The target is a bacterial hemerythrin-like metal-binding protein.

Target sequence: MGITWREDLAIGVDQIDDQHKELLARFDLLLSSCKEGKGREEVLHLLTFLDDYVISHFSDEEKLQKQSGFPEYESHHAEHVSFIARLAELKERMRSEGGVQIDHVLDTNKLLLDWLLRHISVRDRALGRHLKSQGTA

Starting minibinder sequence: SVERETLEFYSNTAEELEERARYLIREGIENPGDPIYVDDLVIAEYAIHLIIEYLENVIDLYEQRGMKYVPELKRALAILERSRREAIAFLKSR

This is the structural model for those sequences.
């Protein structure tokens, strides 16, 4: 069981769509590793790698937002900062707790769901529409 | 407890996604020239599908271990399944 990329999730910007595809795959791997009860250190390593990738992805998005004059940049940046903080909290809890627990599964689901609903649907699709309006003007 | 937190998460998420999907369907019907409602419903349907898969696994685990709240979790699952069917039906009609 896993989450597969669907083309109807695309916003129409190849670099960002490729990064969303990779992030989705990494979130799915993190979640399945937590559900399978993988060793704490193995899961922390995967979460640290995901954390680094998320930071890089948000940086690329913000660069494109600045270059295109995206009017919602400040609110989008604030959501990126909040999401990174939540990842750090999850990592710290996994580090401090014995073994990987069901609450880690719940927290990973919350992060993935929030990223899908708030980041992709509200922010990045709005960015995609903004870029299209500039390309057709 | 972990069991109560789990129930609260899935129950709240099911209600939120049901409300969001119904809102997007209504707005999509009332505003057929605006693509944002269909676009947002695509993401909502994907999220509902994801939560269904994970909730099914949680229910299986809870049944195997005799844990609390299985009927309540199954009610949340039923809400999600109905909401997903409604979303898919609307998306196919477009």

All structures here are computed, so every effect on binding is a prediction and not a measurement.

The first mutant, Y62F, alters the binder's second helix, where Tyr62 makes no lasting contact with the target. Predicted binding is greatly improved. Phe62 rests against the target's Leu106, while the binder's Val2 also reaches Leu106 and its Ile51 meets target Leu117. Without the hydroxyl, the ring probably settles more easily onto a nonpolar side chain. This mutant becomes the working design.

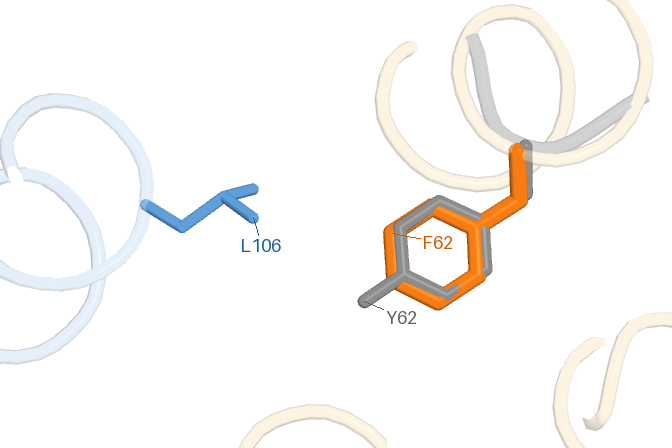
Y62F beside target Leu106, with the old side chain in gray, the new one in orange and the target in blue. In every panel, a dashed line is a polar contact in that particular model; the text counts only contacts that most of the models share.

In the first helix, F9Y adds a hydroxyl to Phe9, which lies against the target's Lys110 and Leu113. Predicted affinity is lower, and Phe9 stays. Tyr9 keeps both neighbors and hydrogen-bonds to target Asp114, but the binder's Val2 leaves target Leu106. The new bond may not repay the cost of taking water away from the hydroxyl and carboxylate.

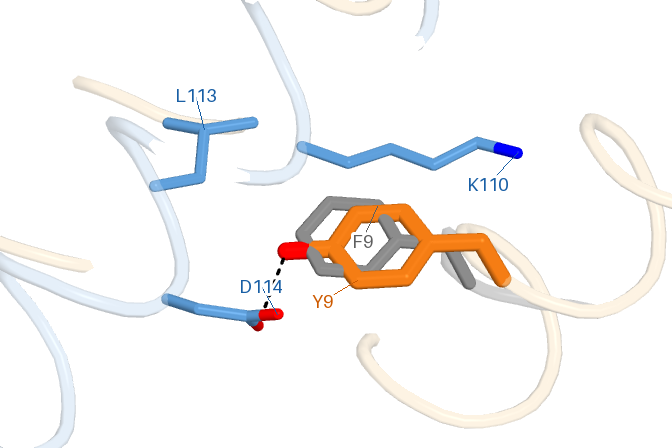
F9Y with target Lys110, Leu113 and Asp114.

F9D exchanges the same ring, next to target Lys110 and Leu113, for a short acidic side chain. By the model, this mutant is far less likely to bind, and it is discarded. It cannot be placed reliably on the target, so its contacts are unknown. A carboxylate presumably cannot replace the ring's nonpolar surface, even with a lysine nearby.

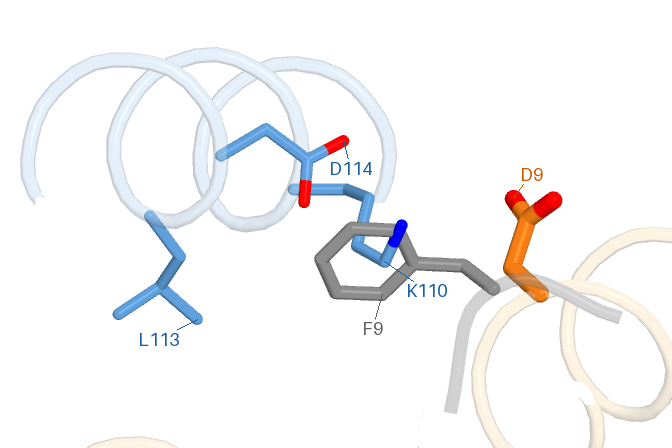
F9D shown with target Lys110, Leu113 and Asp114.

Asp39, in the binder's second helix, only grazes the target's Arg125. The replacement D39P is predicted to destabilize the complex and is not kept. Pro39 has no consistent partner, and the binder's Asn57 loses touch with target Lys35. Proline restricts the backbone and lacks an amide hydrogen, so it may shift the helix; losing a negative charge near Arg125 could also matter.

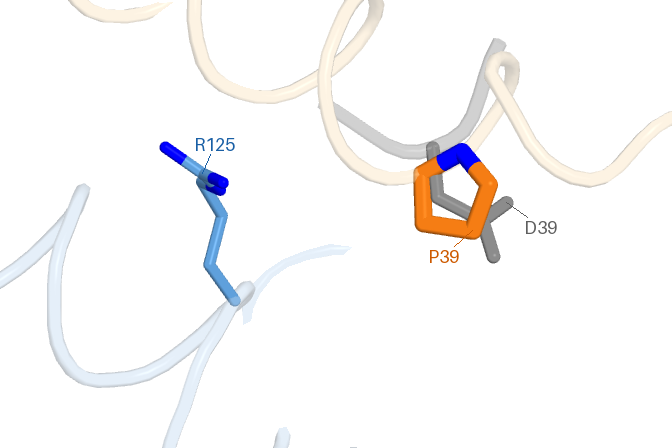
D39P near target Arg125.

Farther along that helix, N57V replaces an asparagine that touches the target's Cys34 and Lys35. Predicted binding is essentially unchanged. Val57 touches the same residues, and the binder's Phe9 gains contact with target Asp114. In this setting the two side chains seem to serve about equally, and the working design retains Asn57.

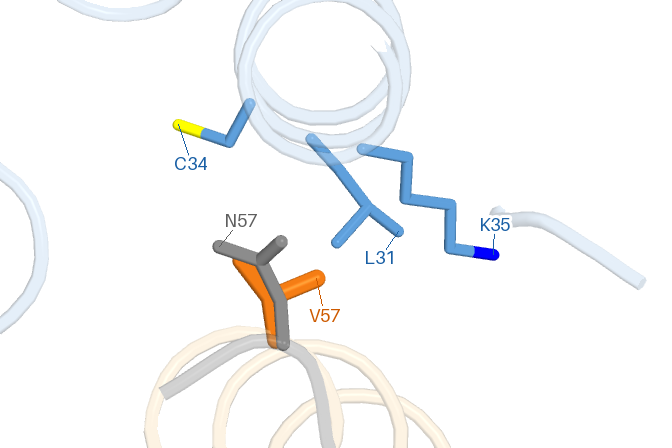
N57V with target Leu31, Cys34 and Lys35.

S83A falls in the binder's third helix, where Ser83 has no regular contact with the target. The replacement is predicted to be tolerated, without benefit. Ala83 also stays out of the interface, which probably explains the result, although a salt bridge appears between binder Glu16 and target Arg118. Ser83 remains.

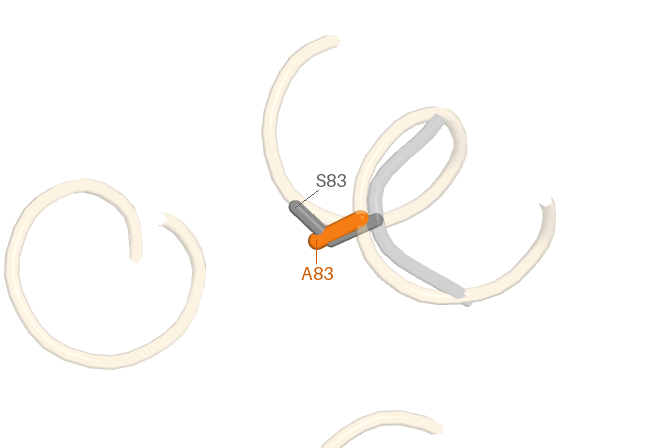
S83A, with no target residue close enough to draw.

F9L puts an aliphatic side chain in place of the ring that meets target Lys110 and Leu113. Predicted affinity is much lower, so Phe9 is retained. Leu9 touches the same residues, but contacts shift elsewhere. The binder's Tyr10 and Asn57 gain hydrogen bonds to target Asn109 and Lys35, respectively, while its Val42 loses a backbone hydrogen bond to target Arg6 and its Leu50 leaves Leu113. Taken with the tyrosine and aspartate mutants, this suggests that the site prefers a broad, flat ring with no polar group.

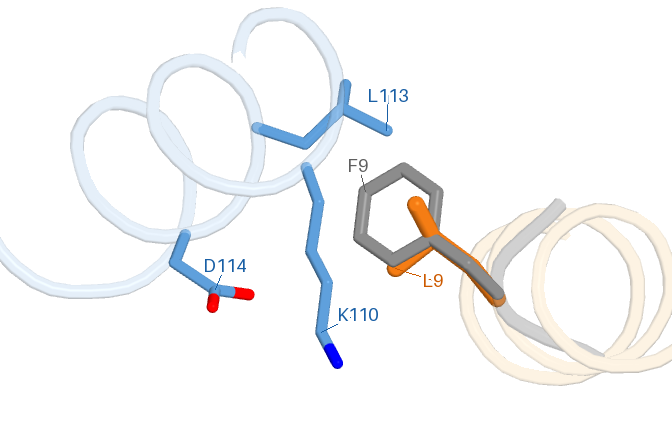
F9L with target Lys110, Leu113 and Asp114.

The next mutant, V58Y, enlarges a second-helix valine that just brushes the target's Leu106. Predicted binding is reduced. Tyr58 reaches target Ile102 and Val105, but the binder's first helix changes partners: Val2 moves from target Leu106 to Ile102, and Tyr10 loses target Leu113. The bulky ring may make its own contacts at the expense of the surrounding fit. Val58 stays.

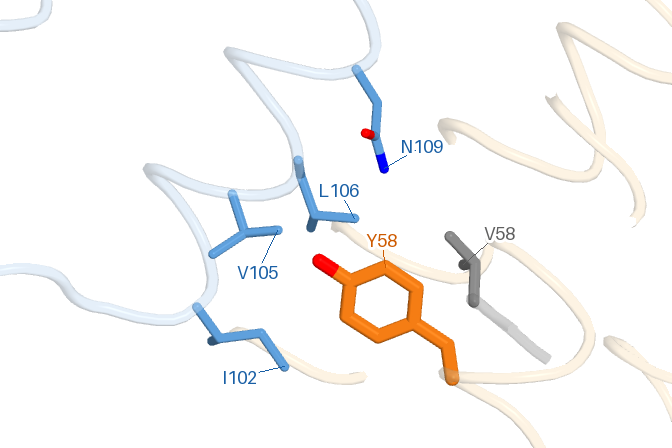
V58Y among target Ile102, Val105, Leu106 and Asn109.

R65Y replaces Arg65, late in the second helix, whose positive charge sits close to that of the target's Arg40. The change is predicted to stabilize the complex. Tyr65 lies against target Ile102, and among several shifts elsewhere, the binder's His49 gains a hydrogen bond to the backbone of target Gly2. Relief of charge repulsion and the added ring contact probably both contribute. The working design is now Y62F/R65Y.

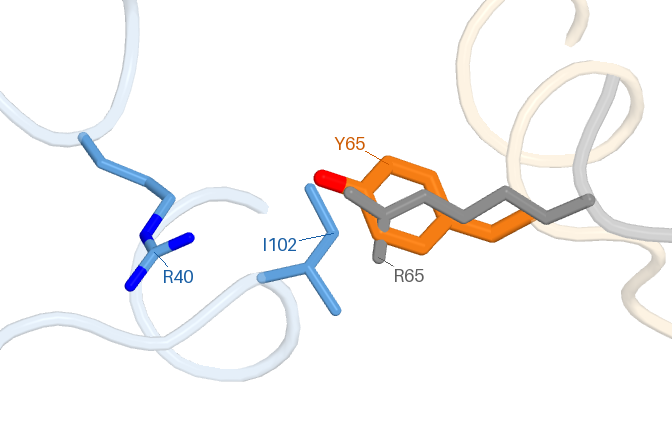
R65Y with target Arg40 and Ile102.

Near the binder's amino terminus, Val2 touches the target's Asp103 and Leu106. With V2S, predicted affinity is about the same. Ser2 only skims target Asp103 and Asp107, suggesting that the valine's contacts add little. The replacement is not carried forward.

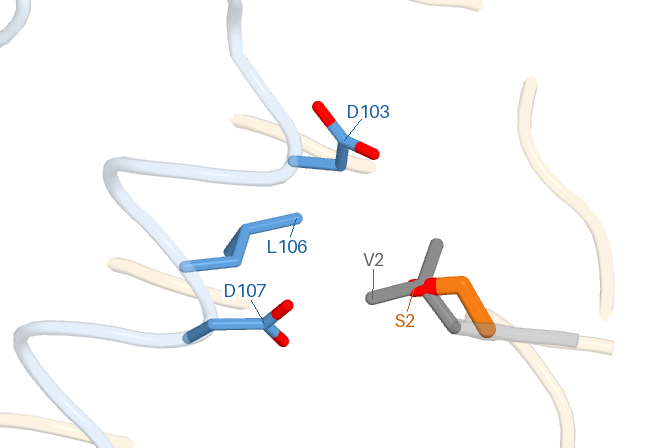
V2S near target Asp103, Leu106 and Asp107.

Y65M trades the binder ring resting on target Ile102 for a flexible chain. The model makes this mutant less likely to bind, and it is set aside. Met65 finds no stable contact, and the binder's His49 loses its bond to target Gly2, although its Leu17 and Ile36 gain contacts elsewhere. Since methionine is also uncharged, the value of Tyr65 seems to extend beyond removing the arginine's charge.

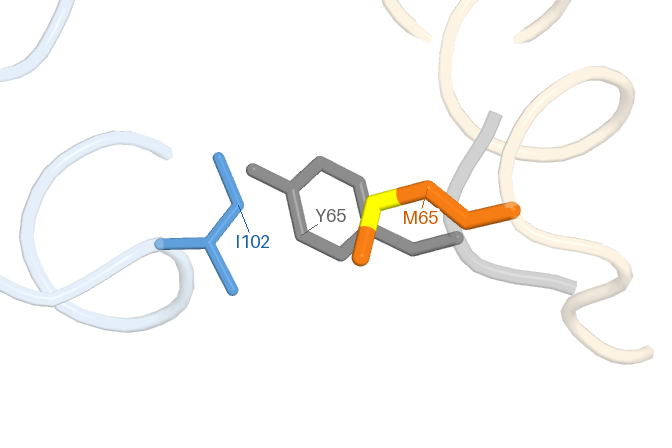
Y65M near target Ile102.

Y65H substitutes a smaller, more polar ring for the same tyrosine beside target Ile102. Predicted binding is reduced. His65 still touches Ile102, but the binder's His49 and Asn57 lose their hydrogen bonds to the target backbone at Gly2 and Leu31. The larger tyrosine ring probably covers the isoleucine better, and it is kept.

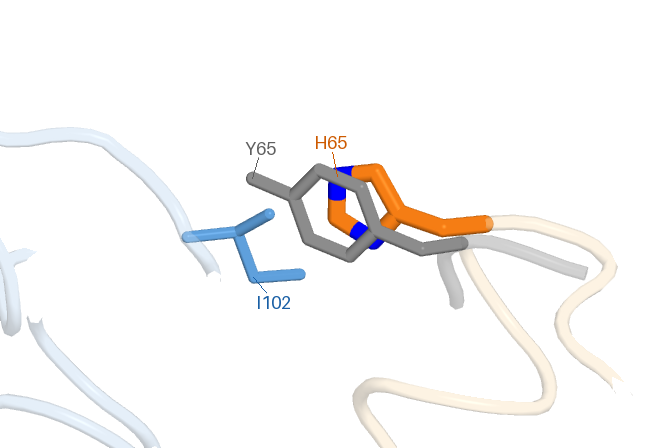
Y65H beside target Ile102.

The binder's Val42, in the second helix, touches target Asp8 and forms a backbone hydrogen bond with target Arg6. V42E is predicted to be damaging and is dropped. Glu42 preserves the hydrogen bond but brings its negative charge close to Asp8, while the binder's His49 and Glu53 lose contacts at the target's amino terminus. Repulsion between the carboxylates is the likely cause.

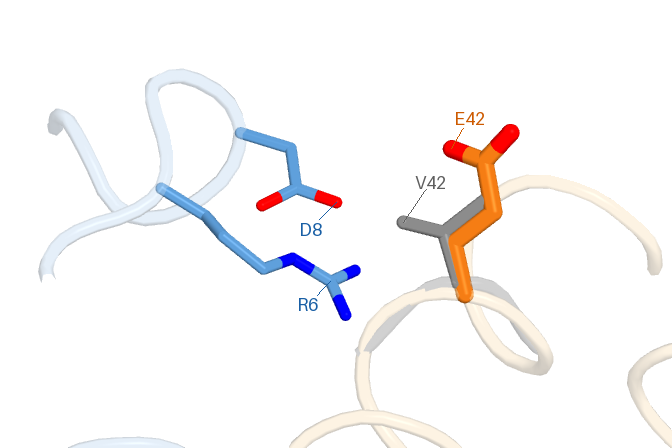
V42E with target Arg6 and Asp8.

In the middle of the second helix, L50F replaces a leucine seated against the target's Ile3 and Leu116. The mutant has lower predicted affinity. Phe50 keeps those partners and extends to target Leu24, Phe27 and Asp28, but the binder's His49 loses its bond to target Gly2 and its Phe9 leaves target Asp114. The ring may be too large to fit without displacing the rest of the binder. Leu50 remains.

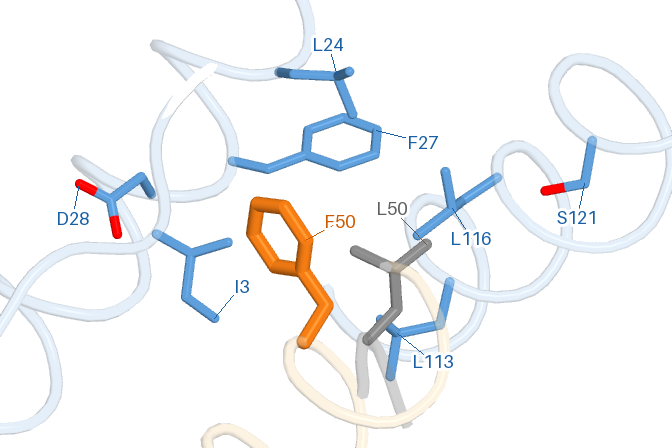
L50F among target Ile3, Leu24, Phe27, Asp28 and Leu116.

N57V is now made in the Y62F/R65Y design, where Asn57 touches target Leu31 and hydrogen-bonds to its backbone. Here the replacement is predicted to be advantageous. Val57 gives up that bond but contacts target Leu31, Cys34 and Lys35, whose nonpolar parts plausibly suit a small hydrophobic side chain. Its earlier neutrality suggests that the effect depends on background: asparagine then already reached Cys34 and Lys35, whereas now these contacts are gains. The working design becomes N57V/Y62F/R65Y.

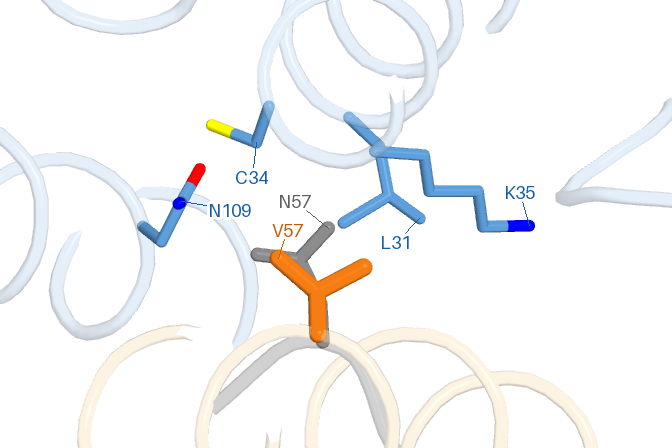
N57V with target Leu31, Cys34, Lys35 and Asn109.

M67F lies in the loop after the second helix, where Met67 meets the target's Leu106. By the model, the mutant is about as likely to bind as the working design. Phe67 keeps Leu106 and adds target Ile102, perhaps to little effect because the binder's Leu61 and Tyr65 already cover it. Met67 stays.

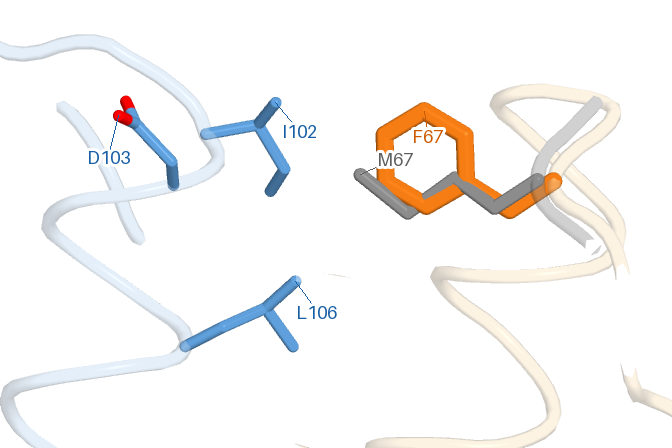
M67F near target Ile102, Asp103 and Leu106.

With Val57 in place, L50F again replaces the leucine that touches target Ile3 and Leu116. Predicted binding is sharply reduced. Phe50 adds contacts with target Leu24, Phe27 and Leu113, but the binder's His49 and Glu53 both lose hydrogen bonds to the backbone of target Gly2. In both backgrounds, the extra bulk appears to loosen the hold on the target's amino terminus. Leu50 is retained.

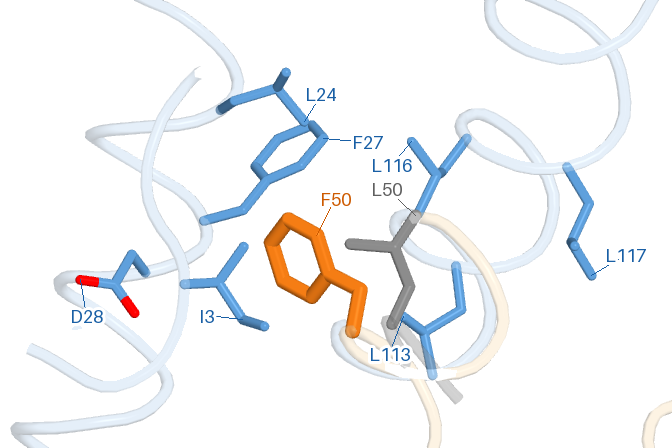
L50F among target Ile3, Leu24, Phe27, Leu113 and Leu116.

The best design overall is N57V/Y62F/R65Y, with predicted binding much improved over the start.

Final sequence: SVERETLEFYSNTAEELEERARYLIREGIENPGDPIYVDDLVIAEYAIHLIIEYLEVVIDLFEQYGMKYVPELKRALAILERSRREAIAFLKSR

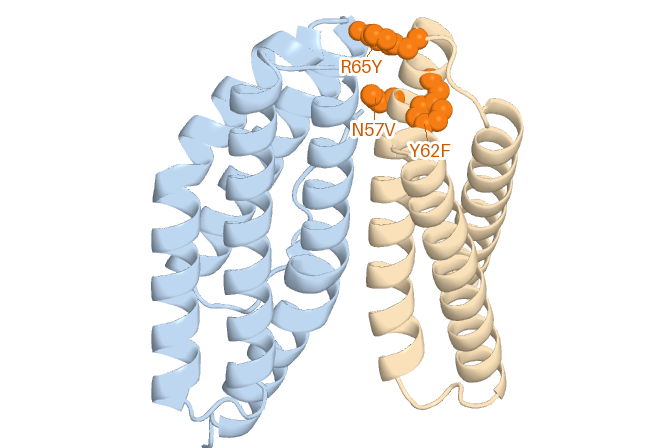
The final complex, with the target in pale blue, the binder in pale orange and the side chains that differ from the start as orange spheres.

The predictions favor a binder whose second helix presents a closely fitted, largely nonpolar face to this target. The binder's Val58, Leu61, Phe62 and Tyr65, joined by Met67, cover the patch formed by target Ile102 and Leu106, with phenylalanine preferred to tyrosine at position 62 and a large, uncharged ring preferred at 65. Alongside Tyr65, a valine at 57 suits target Leu31, Cys34 and Lys35. The binder's Leu50, Ile51 and Tyr54 together cover target Ile3, Leu113, Leu116 and Leu117, and its first helix supplies Phe9, best left an unsubstituted ring, against target Lys110 and Leu113. Polar contacts complete the modeled interface: binder Asp40, Glu45 and Glu53 form salt bridges with target Arg125, Arg6 and Lys35, respectively, and binder Tyr46, His49 and Glu53 hydrogen-bond to the target's amino-terminal backbone.

The predictions disfavor smaller or more polar side chains at binder position 9, proline at 39, like charges facing target Asp8 or Arg40, and bulky rings at binder positions 50 and 58, even when those rings touch more of the target.